Mutating an antibody against a Dictyostelium PH domain

The target is the PH domain of the PH and Rap-GAP domain-containing protein DDB_G0271806 from Dictyostelium discoideum.

Target sequence: HVYLEGELGKKKEGKGWKVRWMKLLEHSLVYYKSSKDKEPLGIVNLNECQDCEVNKESSNKFVVVHSSNRYYFKTNTKQELTQWVKSVKSRIP

Starting antibody Fv, with VH and VL each numbered sequentially: VH: DVKLQESGGGSVKLGGSLKLSCVVSGFTFDDYRMSWVRQTPEKRLELVAVISEDGSNTYYPDNVKGRFTISRDNAENTLYLQMSSLKSEDTALYYCARAGDDNDLFGYWGQGTSVTVSS VL: DIQLTQSPASLAVSLGQRATISCRASQSLIDTHVLLMHWYQHKPGQPPKLLIKYAKYLVSGVPARFSGSGSGTDFTLNIHPVEEEDTATYYCQHIFTLPRTFGGGTKLEIK

Predicted starting complex, target first:
């Protein structure tokens, strides 16, 4: 089941933002180069995450807190931000 | 060309300590999470440790947690593994590996450095 | 921890024939439509090499004679036709949970 999908900015630490097609699955947040690509670029294992929270420093940004990393994302609107944070947090055990 | 070169292996007694190093080149080191993976004498591969790009987050499986410390010096393009309280089951060939954009792809590995723990 | 059982432990195959290597997981590794496991090739005297991502996607530069498939708990690596350079030990690895674990390896020899 795909709980949510859409375009997000995804940041590498110390780097700029990259546009990714994101899918929220049962246990994973999977990202692709584009909505047409079938091979994943990578995943964030939500079973290994502690939280998903709004980034206090900037509007429209959120962070997924993983046991060995922090993953930073940005949305185009505050409505998208609220939707993504709530949906991702609901999949973190 | 991506290159990873491990060093610091050797023979050590039970309960002893050893520090491994991995010098990297051919890529921007502080853009990548890094890992140590070991191959046992039985040829099994085991994850040993993972460290985030800036060194602020680490992961260890239970069998090494509390005994091993992964660290990195981004200015020197060097990854480290400090091992202590060594056990016979720590005998292995230790590989330095570059983790991919996600935390689960080991696309580049070094040649390994051998650690032997003897009584 | 998730256990990965590879079979056979070793395999001898004539040049040009098909090699089939199995990896069975103690629990399903599928999340919706994504298979959360990889295959590695480890040739003697060389570092391990990532071969196939997410059960079925060949890494750039890997020959098309390699292929992978899977259905949650049962995964297969096929090599057809087998070449002399394929002498190696092959490992599956899951990425479904921590710790990431590897299968015990399958040694492929060419007759």

All structures and binding effects here are computed predictions, not measurements.

The first mutant changes VL Asp31 to Tyr and VL Arg100 to Tyr. The aspartate, in CDR-L1, hydrogen-bonds to the target's Glu26–Ser28 backbone and Ser28 side chain, while the arginine, in CDR-L3, forms a salt bridge with target Glu48. The mutant is predicted to associate far less readily than the starting design, which remains our reference. No reliable pose emerges, so the new contacts are unknown. Removing two polar anchors at once is a plausible cause.

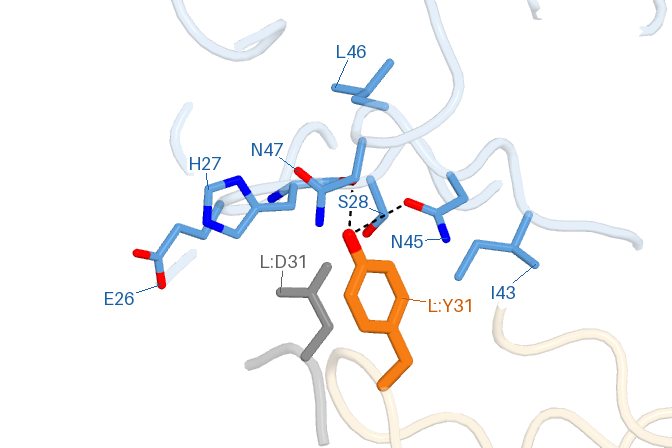
VL Asp31 to Tyr near target Glu26, His27 and Ser28, with the old side chain gray, the new one orange and target residues blue. Here and below, any dashes link polar atoms that lie close in one sampled model; some don't hold up in repeat predictions, and the text doesn't count them.

Next come VH Arg33 to Gln and VH Gly107 to Ala. The arginine rests against target Asn69, and the glycine makes no lasting contact. Predicted affinity stays about level. The glutamine hydrogen-bonds to target Ser68 and Asn69 and the alanine stays clear, but lost packing on target Lys15 and Ile43 may offset the gain.

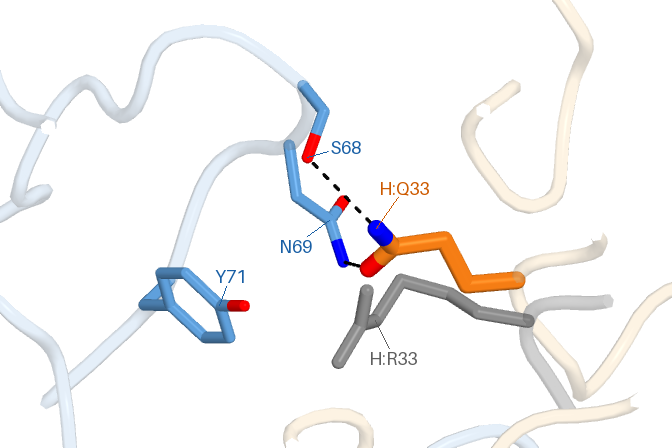
VH Arg33 to Gln, with target Ser68, Asn69 and Tyr71.

Another mutant pairs VH Asn103 to Gln with VL Tyr57 to Ser. The asparagine only grazes the target, whereas the tyrosine, in CDR-L2, lies against the target's Glu39–Pro40 loop and hydrogen-bonds to its Lys38 backbone. This is predicted to be a much weaker binder than the reference. The glutamine remains peripheral, and the serine hardly reaches target Glu39. Losing the ring's broad surface is the likelier cause, though neither mutation is tested alone.

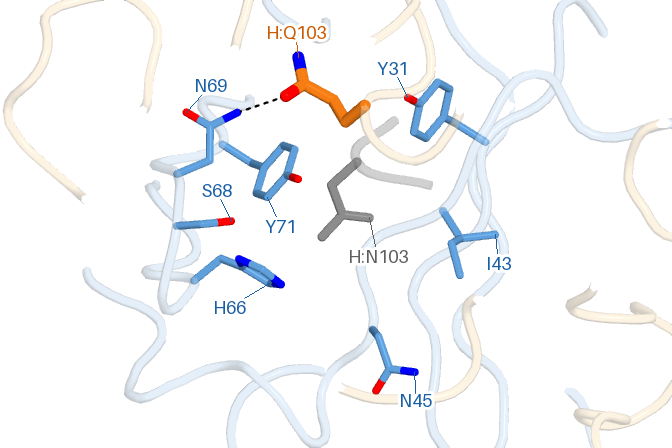
VH Asn103 to Gln, with target Tyr31, Ile43 and Tyr71.

Consider VH Asn57 to Leu, at a CDR-H2 position that touches target Ser68 and Asn69. It helps predicted binding, and the mutant becomes the reference. Leucine keeps both contacts and extends to target Arg70, which also gains a hydrogen bond from VH Ser56. A nonpolar side chain probably suits this spot because it can pack along the hydrocarbon stem of an arginine.

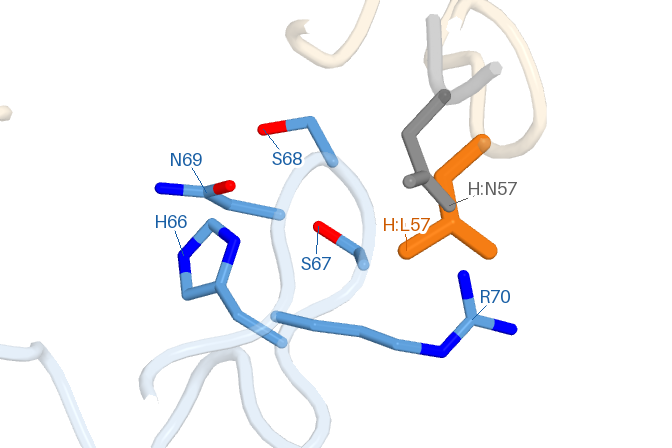
VH Asn57 to Leu, with target Ser68, Asn69 and Arg70.

Now take VH Glu53 to Gln with VL Tyr57 to Phe. The glutamate sits near the like-charged target Glu13, and the tyrosine lines the target's Lys38–Pro40 loop. Together they boost modelled binding, and both join VH Leu57 in the new reference. The glutamine removes the charge pairing and hydrogen-bonds to target Asn69, while the phenylalanine packs along the whole loop without a hydroxyl. Less repulsion and a preserved ring could explain the gain, but the credit cannot be divided.

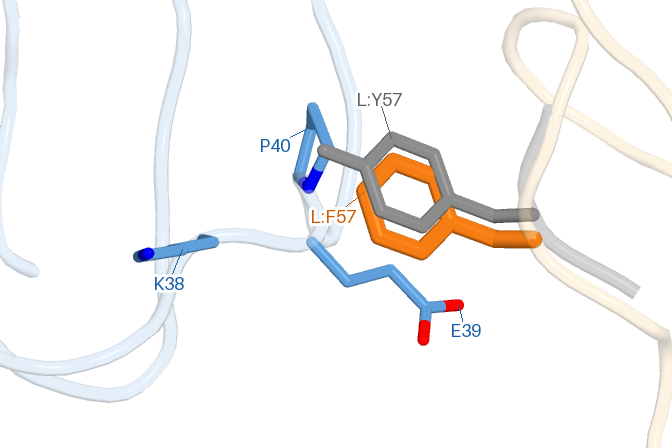
VL Tyr57 to Phe, with target Lys38, Glu39 and Pro40.

The next mutant carries VL Asp31 to Phe and VL Thr97 to Ser. The aspartate holds the target's Glu26–Ser28 backbone, and the threonine just brushes target Glu48. The mutant is expected to associate far less readily than the reference. The serine changes little, but the phenylalanine loses the hydrogen bonds and lies against target His27, Ser28, Ile43 and Asn45. Neighboring VL Thr32 also lets go of target His1. Ring packing seems a poor replacement for those bonds.

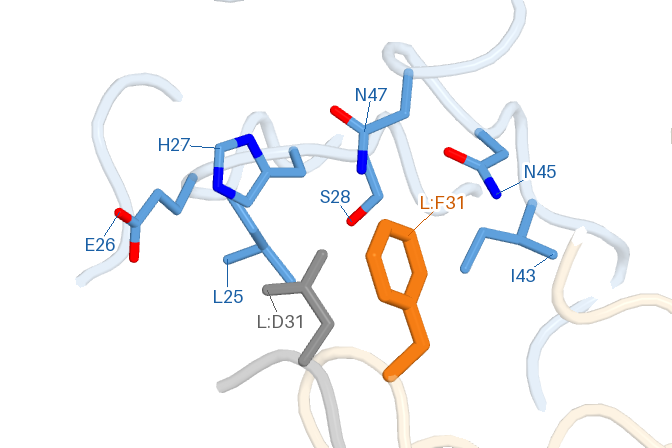
VL Asp31 to Phe, with target His27, Ser28, Ile43 and Asn45.

VH Arg33 to Leu comes with VL Leu98 to Tyr. In the current reference, the arginine hydrogen-bonds to target Ser68 and touches Asn69, while VL Leu98 meets target Glu48 through packing and a backbone hydrogen bond. Computed affinity holds roughly steady. The new leucine keeps only the Asn69 contact, while the tyrosine adds packing on target His66 and its own bond to Ser68. Both positions appear tolerant.

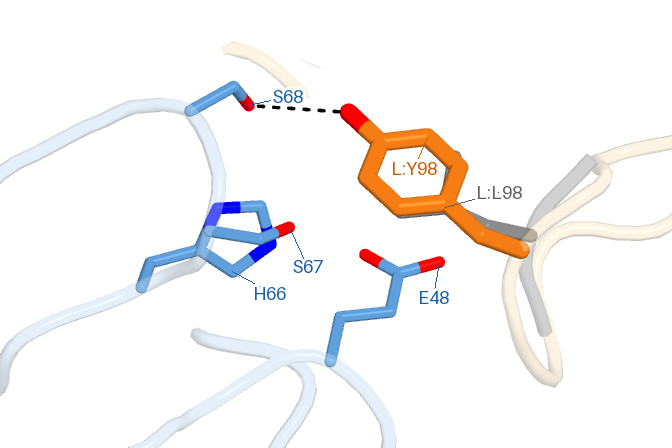
VL Leu98 to Tyr, with target Glu48, His66 and Ser68.

VH Asp102 to Glu lengthens a CDR-H3 side chain that skims target Tyr31, Leu41 and Gly42. The mutant is predicted to be neither clearly stronger nor weaker. Glutamate packs against target Lys12 and Tyr31 and forms a salt bridge with Arg20. The cost of shedding water and fixing a flexible side chain may cancel the benefit.

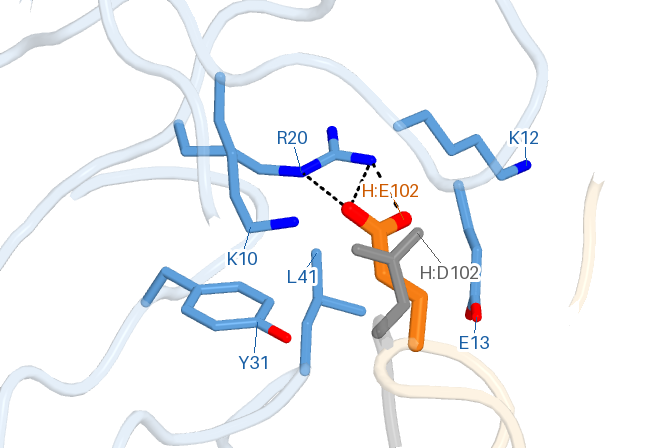
VH Asp102 to Glu, with target Lys12, Arg20 and Tyr31.

What about VL Leu98 to Tyr alone, replacing the leucine beside target Glu48? It makes little difference to predicted binding. Tyrosine retains the Glu48 contacts and again reaches target His66 and Ser68. The backbone hydrogen bond, which either residue can supply, may matter more than the side chain.

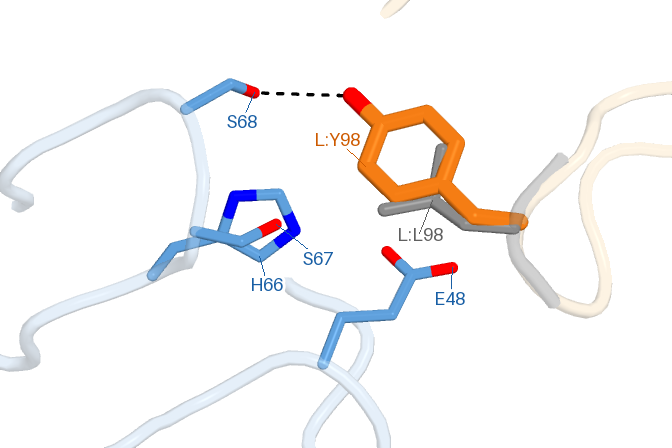
VL Leu98 to Tyr as a single mutation, with target Glu48, His66 and Ser68.

VH Asp31 to His alters a CDR-H1 residue that now rests on target Glu13. In this binder, it leaves modelled binding about the same. Histidine touches both target Glu13 and Gly14, but this loop contact seems to ask for no particular charge.

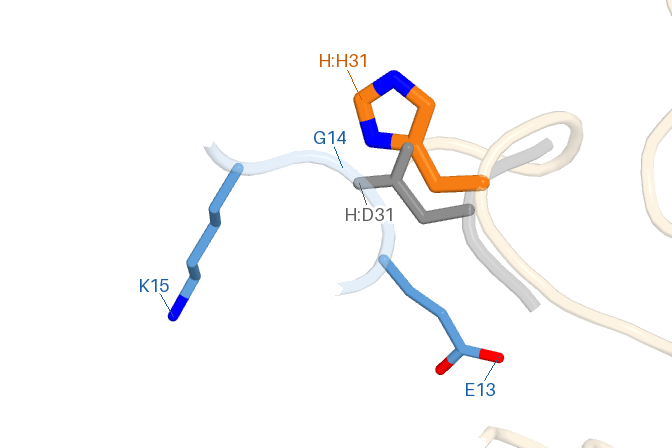
VH Asp31 to His, with target Glu13, Gly14 and Lys15.

VH Leu57 to Val shortens the side chain spanning target Ser68, Asn69 and Arg70. The mutant is predicted to associate less readily than the reference. Valine touches only Ser68, and the bond between VH Ser56 and target Arg70 disappears. Being nonpolar is apparently not enough: this position also needs leucine's reach.

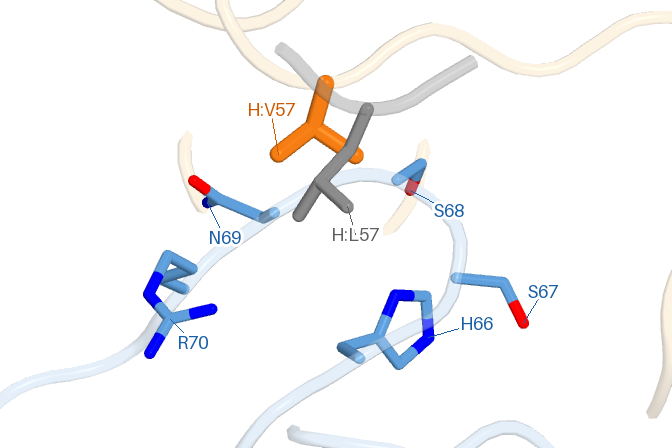
VH Leu57 to Val, with target Ser68, Asn69 and Arg70.

Next, VH Asp31 to His is combined with VL Asp31 to Phe. The VH aspartate touches target Glu13, and the VL aspartate bonds to target Glu26–Ser28. Predicted affinity falls steeply. The histidine touches target Gly14, while the phenylalanine again gives up the hydrogen bonds and shifts toward target Ile43 and Asn45. Since the histidine alone is tolerated, the VL mutation is the likely cause.

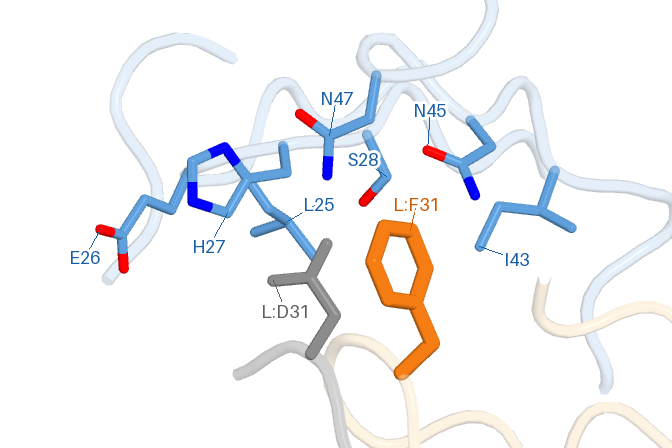
VL Asp31 to Phe, with target Glu26, His27, Ser28 and Ile43.

VH Ser56 to Asp replaces a CDR-H2 serine that hydrogen-bonds to target Arg70. The mutant is expected to bind about as strongly as the reference. Aspartate makes a salt bridge with the same arginine, perhaps just exchanging one polar interaction for another of similar worth.

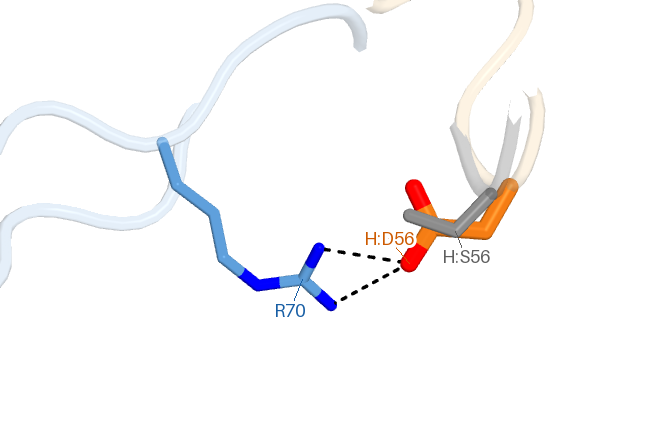
VH Ser56 to Asp, with target Arg70.

Let's turn to VH Asp31 to Ala with VL Tyr54 to Lys. The aspartate contacts target Glu13, and the tyrosine, in CDR-L2, packs on target Pro40 and Ile43. The pair hurts predicted binding badly. Alanine scarcely touches the target, and lysine trades the ring's packing for hydrogen bonds to the target's Pro40 and Leu41 backbone. VL Asp31 also loses target Leu25 and Glu26. Uncovering a hydrophobic patch is the likelier problem, although the alanine may contribute.

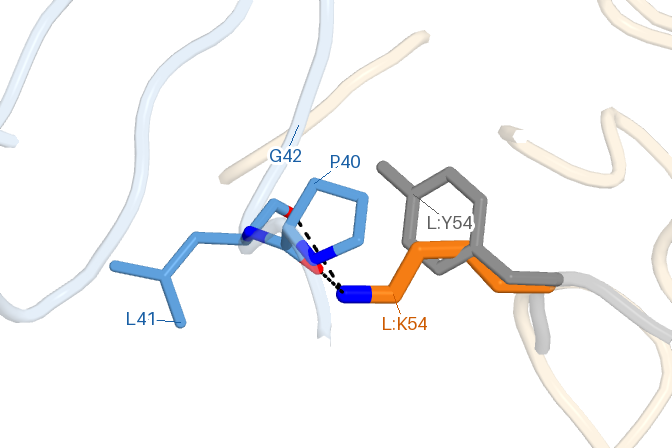
VL Tyr54 to Lys, with target Pro40, Leu41 and Gly42, and the old binder overlaid on the new pose.

VH Asp101 to Ser changes a CDR-H3 residue that forms a salt bridge with target Lys10, sits close to Glu13 and makes a backbone hydrogen bond with Tyr31. The mutation does not appreciably alter computed binding. Serine hydrogen-bonds to target Glu13 and Tyr31, so losing an attraction and a repulsion together may even out.

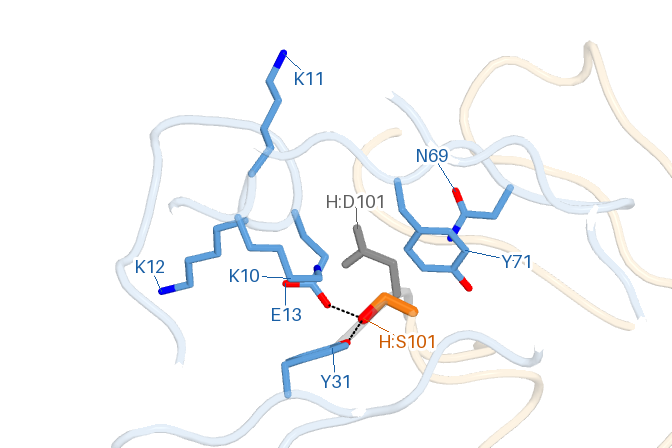
VH Asp101 to Ser, with target Lys10, Glu13 and Tyr31.

VH Asp31 to His is also tried with VH Asp102 to Glu. The first aspartate touches target Glu13, and the second skims target Tyr31, Leu41 and Gly42. The mutant is predicted to associate about as readily as the reference. Histidine adds target Gly14, and glutamate again reaches target Lys12, Tyr31 and Arg20. As with each mutation alone, the extra contacts bring no clear gain.

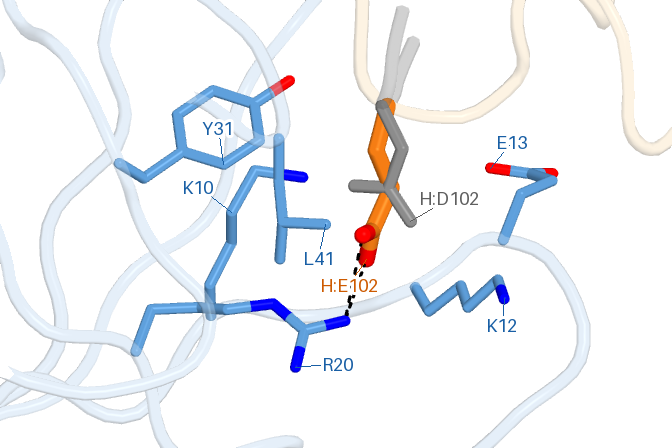
VH Asp102 to Glu in the double mutant, with target Lys12, Arg20 and Tyr31.

The best design is therefore the reference carrying VH Asn57 to Leu, VH Glu53 to Gln and VL Tyr57 to Phe. It has a confidently modelled interface and is predicted to bind better than the start.

Final sequence: VH: DVKLQESGGGSVKLGGSLKLSCVVSGFTFDDYRMSWVRQTPEKRLELVAVISQDGSLTYYPDNVKGRFTISRDNAENTLYLQMSSLKSEDTALYYCARAGDDNDLFGYWGQGTSVTVSS VL: DIQLTQSPASLAVSLGQRATISCRASQSLIDTHVLLMHWYQHKPGQPPKLLIKYAKFLVSGVPARFSGSGSGTDFTLNIHPVEEEDTATYYCQHIFTLPRTFGGGTKLEIK

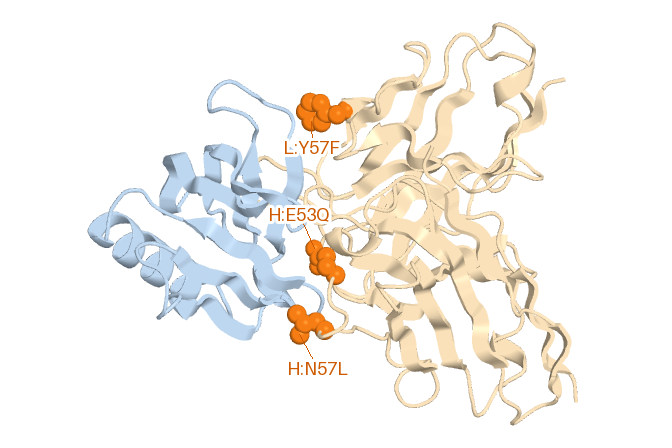
The final complex, with the target pale blue, the binder pale orange and side chains that differ from the start as orange spheres.

So what does this target want? On VL, the predictions favor Asp31 hydrogen-bonding to the target's Glu26–Ser28 backbone, and aromatic rings at positions 54 and 57 covering target Ile43 and the Lys38–Pro40 loop. They also support keeping VL Arg100 paired with target Glu48, though all of this VL evidence comes from double mutants. On VH, they favor a nonpolar residue at 57 long enough to reach target Arg70 and, less certainly, a neutral hydrogen-bonding residue at 53, near target Glu13 and Asn69.

VH positions 31, 33, 56, 101 and 102 and VL position 98 accept some variation, but new contacts there bring no clear predicted benefit. The predictions argue against a bulky ring at VL 31, lysine at VL 54, serine at VL 57 and a side chain as short as valine at VH 57.